Substitutions in a minibinder against a bacterial KANL3/Tex30 alpha/beta hydrolase-like protein

A phenylalanine on a beta strand, beside a helix bearing leucines, alanines and acidic residues, marks the site considered here. The target is a bacterial KANL3/Tex30 alpha/beta hydrolase-like domain-containing protein, and the binder is a 79-residue minibinder. All structures and outcomes are computational predictions, and none has been checked by experiment.

Target sequence, possibly a single domain: MVFFGFPLHPPNRPGTKRADHLARVTMPMLFLQGTRDALADLKLLRPLCAKLGSRATLHIIETADHSFHGLKRSGRSDAEVLRELAETAASWAEGIEGIQSKIVLQ

Starting binder: GHYHYYNLRRRGRPVAQVPASTRPPVPPTPRQVRLASLVARALRRRGDSAARARRIRDRALEIARRAGPNDDFFSRVID

The two are predicted to dock like this:
């Protein structure tokens, strides 16, 4: 399961109740999250991902908002940000598939 | 197993600010299409079959089409 900007809360209304059901999700989760995402305060999301343990991977995109637009001064284009998202998702999926294959063969 | 994805809820844009007509399914945004295509290419470079990579791309775009014009459309990478 991959989240391209998990909507943790409304803008300017920090909260965690939208994540309550994630405690019951047993499958691997990848969180792709911008540091300027108004729908997910990282001070809230980081502890949530840590509590989910090894089933959650958090990948941060510096300066990106909820649409993954970065700041111009970051030196990265929109295309470079989208490429990072895609490569990270594919790399993560490959790692999960390898783990599942090992378990099945045992 | 199935897993859920989360639609982005835009803050403070109630339906009442838009005509109350039933909204038809919309095509994915160019950004969503680009991201889905880039994911499929990245999976191919890592050894996925062309058929599997295409299915993942098409599924992501189908989810985005049903969810409307939000960015939370790629909720599943592994079957």

The binder's second helix lies along the target helix that carries Asp78 to Glu94, while binder Leu35 and Phe74 meet the phenylalanine, target Phe4. Every substitution is in the binder. Each mutant is made from and compared with the template, the best design so far, which is initially the starting binder.

The mutant p.Arg11Pro + p.Leu61Arg alters a loop residue and a third-helix residue, neither in steady contact with the target. It comes out far behind in the prediction and cannot be placed reliably on the target. A stiffened loop or a charge in place of leucine may disturb the binder's fold, but the two effects are not separated.

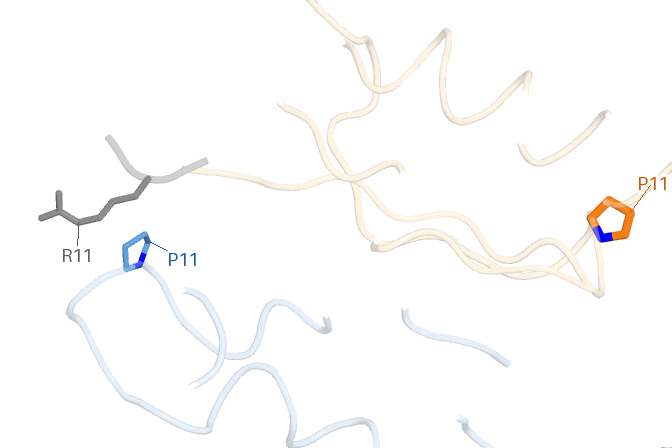
Binder p.Arg11Pro is overlaid on the template's pose near the target's own Pro11, with the old side chain gray, the new one orange and target residues blue. Only one of the repeated predictions is pictured each time, with dashes for its possible hydrogen bonds; only those that persist from model to model count as bonds in the text.

In p.Phe74Leu, a strand residue resting against target Phe4 loses its ring. Predicted binding is essentially unchanged. Leucine only grazes target Phe4, Gly5 and His66, which suggests that the aromatic contact contributes little in this template.

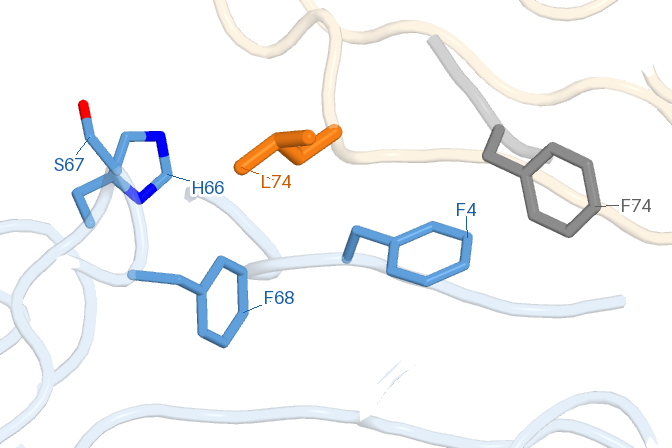
Binder p.Phe74Leu is shown with target Phe4, His66, Ser67 and Phe68, the template overlaid on the new pose.

The substitution p.Ile78Leu affects a loop residue with no lasting target contact. The mutant comes out level with the template in the prediction. The binder shifts and the leucine brushes target Met1 and Val2, probably too lightly to matter.

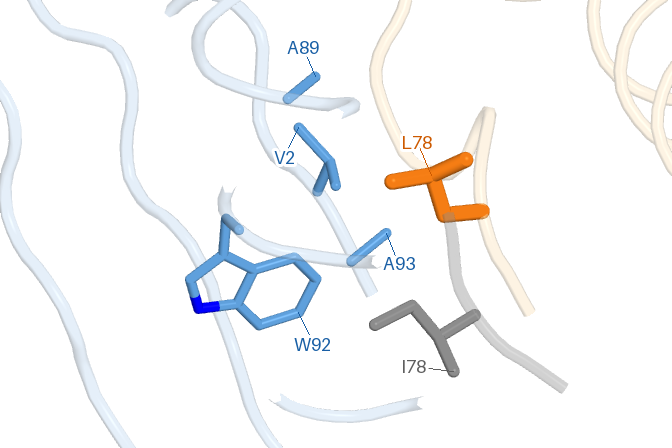
Binder p.Ile78Leu is shown with target Val2, Ala89, Trp92 and Ala93, the template overlaid on the new pose.

With p.Phe74Val, the ring against target Phe4 gives way to a small branched side chain. This is predicted neither to stabilize nor to destabilize the complex. The pose moves and valine scarcely reaches Phe4, again implying that this template depends little on the ring.

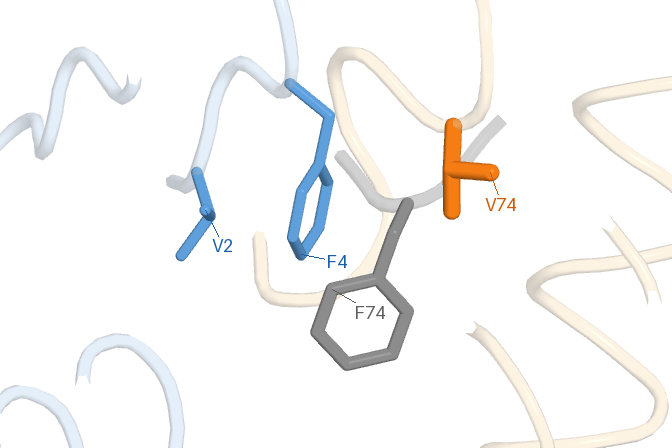
Binder p.Phe74Val appears beside target Val2 and Phe4.

Binder Leu38, in the second helix, sits against target Leu82, and p.Leu38Ile replaces it with its isomer. The mutant is expected to be a much weaker binder. No dependable bound structure emerges. Branching at the beta carbon, next to the backbone, may suit both the helix and the contact poorly.

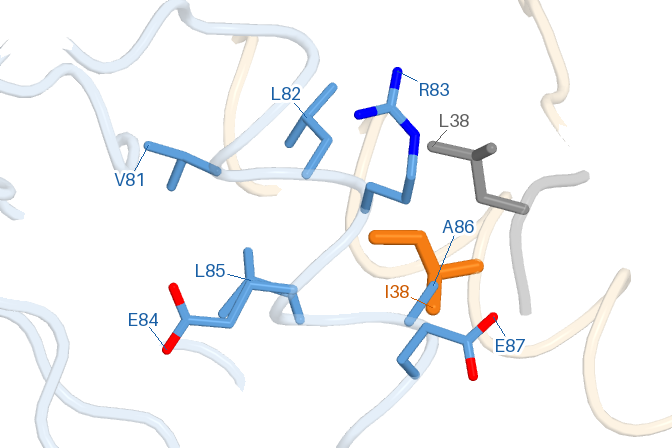
Binder p.Leu38Ile is overlaid on the template's pose alongside target Val81 through Glu87.

The substitution p.Val39Glu introduces an acid where valine lies against target Ala86. It is predicted to destabilize the complex severely, and the binder's position becomes uncertain. A likely cause is the cost of burying a carboxylate against a methyl group on an already acidic helix.

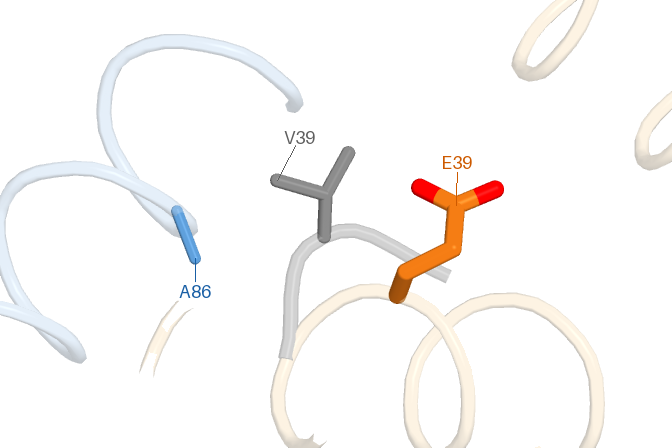
Binder p.Val39Glu is overlaid on the template's pose near target Ala86.

Binder Arg46 forms salt bridges with target Glu87 and Glu94 and lies across Ala90, Ser91 and Glu94. Its neutral replacement, p.Arg46Gln, comes out behind in the prediction. In a shifted pose, glutamine still touches Ala90 and Glu94 but cannot form the salt bridges, which probably explains the loss.

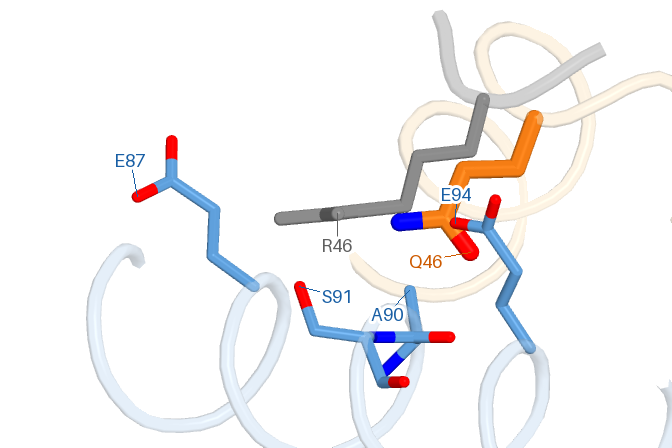
Binder p.Arg46Gln appears with target Glu87, Ala90, Ser91 and Glu94.

In p.Leu38Val, the side chain against target Leu82 is shortened. Much weaker binding is expected, and the model finds no convincing placement. Valine and isoleucine are both beta-branched, so the position seems to need leucine's shape as well as its hydrophobicity.

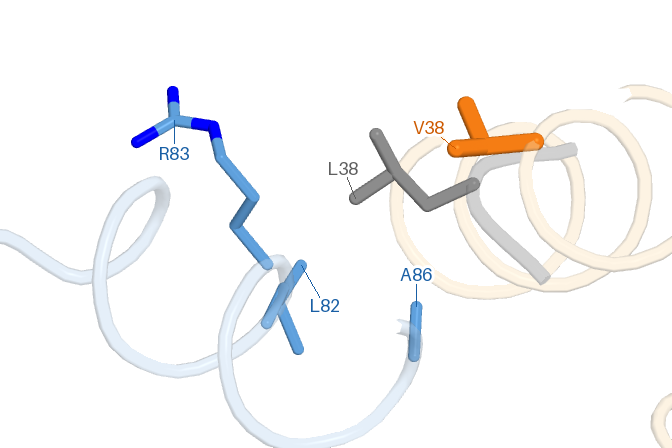
Binder p.Leu38Val is overlaid on the template's pose near target Leu82, Arg83 and Ala86.

The mutant p.Tyr6Ile + p.Leu43Trp changes a first-helix residue without steady target contact and enlarges the leucine over target Ala90. The pair is predicted to destabilize the complex, and the bound arrangement is left in doubt. Tryptophan may be too bulky between the helices, although the loss of the tyrosine could also contribute.

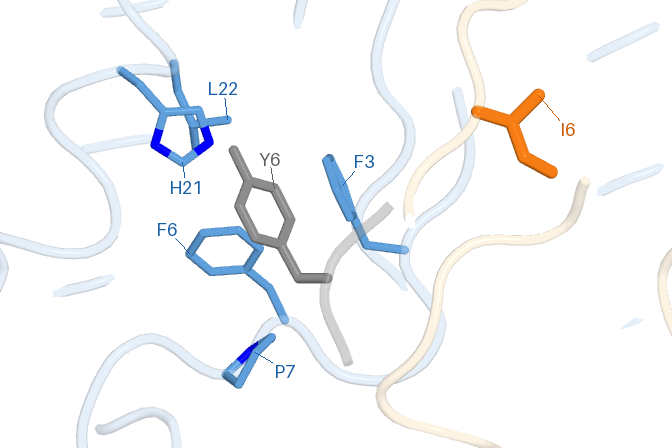
Binder p.Tyr6Ile is overlaid on the template's pose with target Phe3, Phe6, Pro7, His21 and Leu22.

With p.Arg46Tyr, an aromatic ring replaces the arginine that bridges target Glu87 and Glu94. The prediction puts this mutant far behind, without a trustworthy pose. Like glutamine, tyrosine lacks the positive charge, and its rigid bulk may add a further penalty.

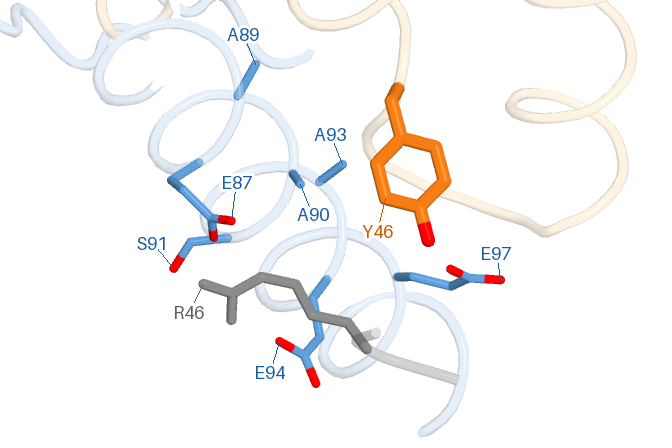
Binder p.Arg46Tyr is overlaid on the template's pose near target Glu87, Ala90, Ser91 and Glu94.

In p.Tyr5Met + p.Asp71Gly, the first-helix tyrosine has no steady target contact, whereas the loop aspartate hydrogen-bonds to target Ser67. The combination is predicted to stabilize the complex and becomes the template. The binder repositions, with its Met5 making no lasting contact and its Gly71 just brushing target His66. These contacts do not explain the gain. Glycine may let the loop settle more easily, but neither substitution is tested alone.

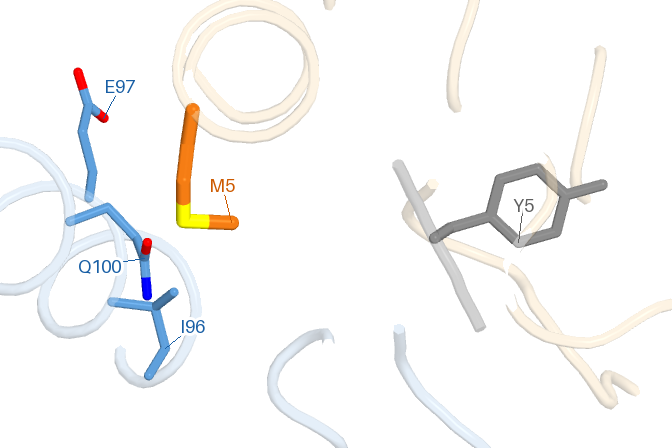
Binder p.Tyr5Met is shown with target Ile96, Glu97 and Gln100, the previous template overlaid on the new pose.

The mutant p.His2Tyr + p.Arg31Asn alters a loop histidine without steady target contact and an arginine that now lies against target His69, Asp78 and Leu82, forming a salt bridge with Asp78. It is expected to be a far weaker binder, and its placement is unreliable. Asparagine has neither the reach nor the charge for that bridge, a plausible cause, though an effect of the tyrosine cannot be excluded.

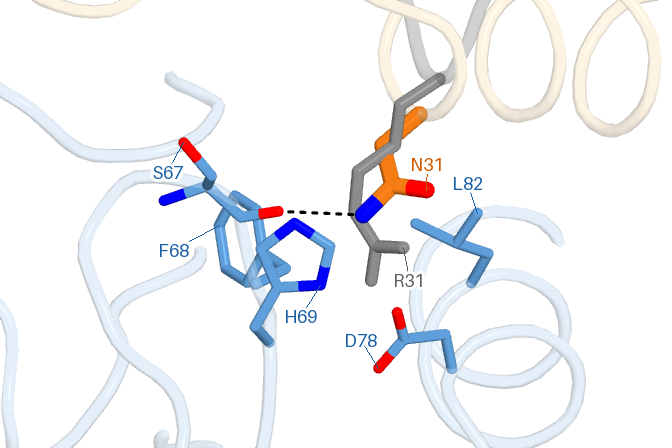
Binder p.Arg31Asn appears with target Ser67, Phe68, His69, Asp78 and Leu82.

The substitution p.Arg76Leu replaces a strand residue that only skims target Met1 and Val2. It comes out ahead in the prediction and is carried forward. In an adjusted pose, the leucine nestles against target Val2 and Phe4 and makes a main-chain hydrogen bond with Val2. Binder Phe73 gains a similar bond with target Phe4 and a contact with Ser67. Binder Arg52 gains a salt bridge with target Glu97, while binder Arg31 leaves target Leu82. A nonpolar side chain probably suits this hydrophobic patch and helps the strands pair as in a beta sheet.

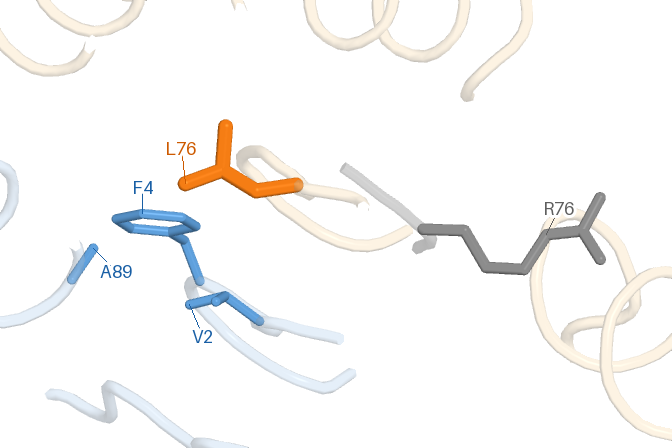
Binder p.Arg76Leu is shown with target Val2, Phe4 and Ala89, the previous template overlaid on the new pose.

Binder Phe74 now both touches target Phe4 and shares a main-chain hydrogen bond with it. On this template, p.Phe74Leu is expected to give a stronger binder, and it is retained. Leucine keeps both interactions, so the contacts alone do not account for the gain. Since the same substitution is neutral in the starting binder, the smaller side chain may fit better only once the strands are paired.

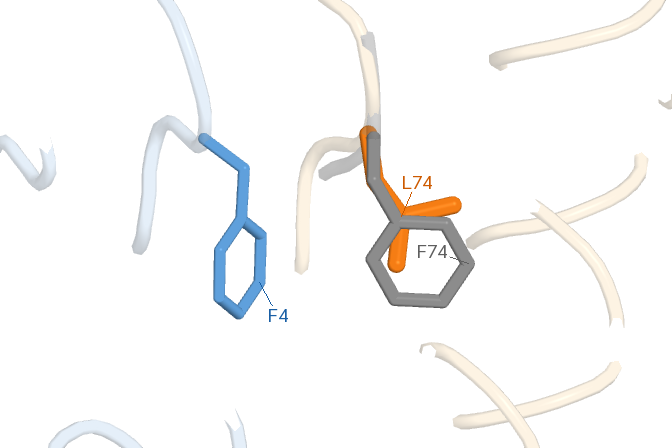
Binder p.Phe74Leu appears beside target Phe4.

The mutant p.Asp48Pro + p.Ser75Glu removes a loop acid close to target Glu97 and replaces a strand serine in light contact with target Val2, Phe3 and Phe4. Predicted stability stays about the same, and the template is kept. Proline makes no steady contact, glutamate leans on target Phe3, and binder Val77 parts from target Met1. Any relief of charge repulsion may be offset by small losses.

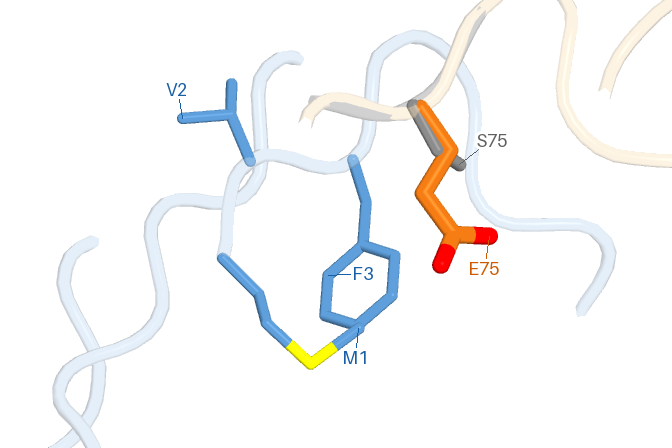
Binder p.Ser75Glu appears with target Met1, Val2 and Phe3.

In p.Phe73Tyr + p.Leu76Ile, both positions hydrogen-bond through their backbones to the target strand. The phenylalanine also contacts target Ser67 and Phe68, and the leucine target Val2 and Phe4. This mutant falls behind in the prediction. The backbone bonds and ring contacts persist, but isoleucine no longer fits against Val2. Binder Arg31 also loses its hydrogen bond to target His69, and binder Leu35 its contact with target Ala86. Either substitution might be nudging the helix out of place.

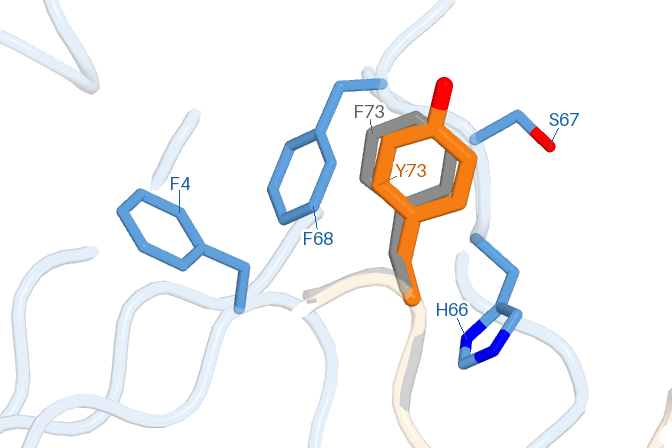
Binder p.Phe73Tyr appears with target Phe4, His66, Ser67 and Phe68.

The mutant p.Leu43Ile + p.Leu74Ile changes the leucine over target Ala90 and the one touching and backbone-bonded to target Phe4. It is predicted to destabilize the complex greatly. Both isoleucines preserve those interactions, but binder Leu35 loses target Ala86 and binder Val77 loses target Met1. These changes hardly explain so large an effect; beta branching at either position may introduce strain.

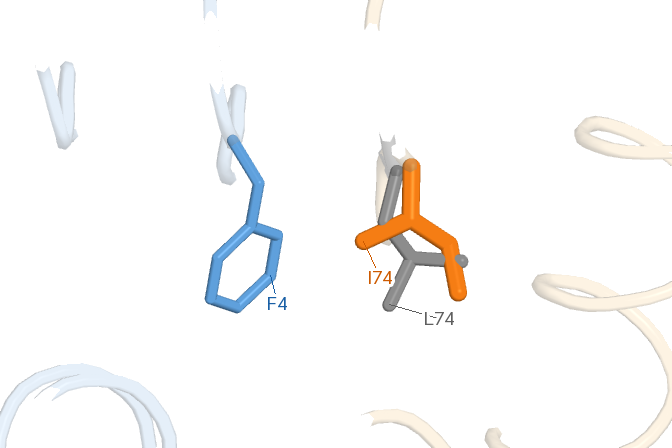
Binder p.Leu74Ile appears beside target Phe4.

In p.Ala42Ile + p.Arg52Lys, the alanine makes only glancing contact with target Ala86, Glu87 and Ala90, and the arginine pairs with target Glu97. A weaker binder is expected. Lysine keeps the salt bridge, and isoleucine presses against those same helix residues. Binder Leu38 gains contact with target Arg83 and Ala86, but binder Arg45 approaches the like charge of Arg83. Binder Arg31 loses its hydrogen bond to target His69, and binder Arg34 and Val77 part from target Leu82 and Met1, respectively. Added bulk may tilt the helix, although the lysine's share is unknown.

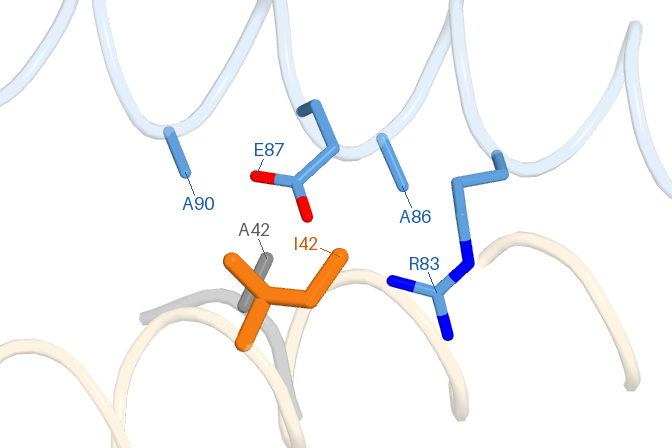
Binder p.Ala42Ile appears with target Arg83, Ala86, Glu87 and Ala90.

The substitution p.Leu35Tyr enlarges a side chain lodged among target Phe4, Leu82, Leu85 and Ala86. It comes out far behind in the prediction. Tyrosine touches target Phe4, Phe68 and Leu82 and hydrogen-bonds to the Ser67 backbone, but gives up Leu85 and Ala86. The new bond apparently cannot compensate for a poorer hydrophobic fit.

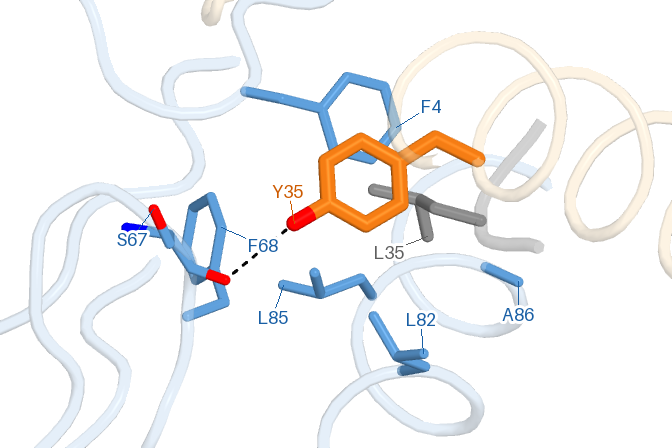
Binder p.Leu35Tyr appears with target Phe4, Ser67, Phe68, Leu82, Leu85 and Ala86.

The best design overall is p.Tyr5Met + p.Asp71Gly + p.Phe74Leu + p.Arg76Leu. It comes out far ahead of the starting binder in the prediction, and its interface is modelled with confidence.

Best binder: GHYHMYNLRRRGRPVAQVPASTRPPVPPTPRQVRLASLVARALRRRGDSAARARRIRDRALEIARRAGPNGDFLSLVID

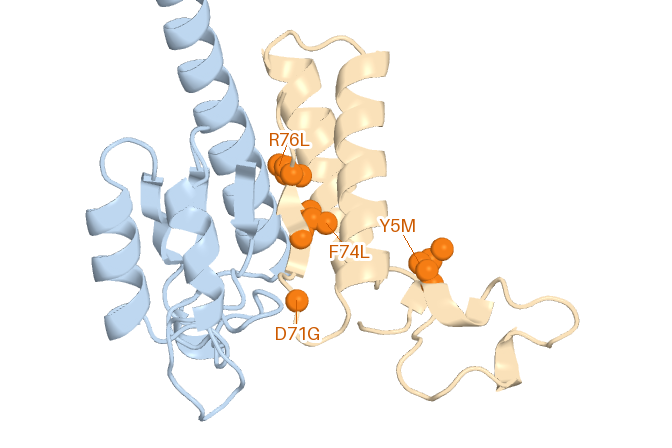
The whole final complex is shown with the target pale blue, the binder pale orange and side chains that differ from the start as orange spheres.

Against this target, the predictions favor a helix with a closely fitted hydrophobic face and positive charge at both ends. Binder Leu35 fills the space among target Phe4, Leu82, Leu85 and Ala86, while binder Leu38, Val39 and Leu43 cover target Leu82, Ala86 and Ala90, respectively. Binder Arg31 pairs with target Asp78 and hydrogen-bonds to the Ser67 to His69 loop, and binder Arg46 bridges target Glu87 and Glu94. Binder Arg45 and, from the third helix, Arg52 add salt bridges to target Glu87 and Glu97.

The predictions also favor a binder strand paired with the backbone of target Val2 and Phe4, carrying Phe73 and leucines at positions 74 and 76, perhaps helped by glycine at 71. They disfavor tyrosine at binder position 35, beta branching at 38, an acid at 39 and loss of the positive charge at 46. Paired substitutions argue less firmly against a short neutral residue at 31, extra bulk at 42 or 43, and isoleucine in place of leucine at 43, 74 or 76.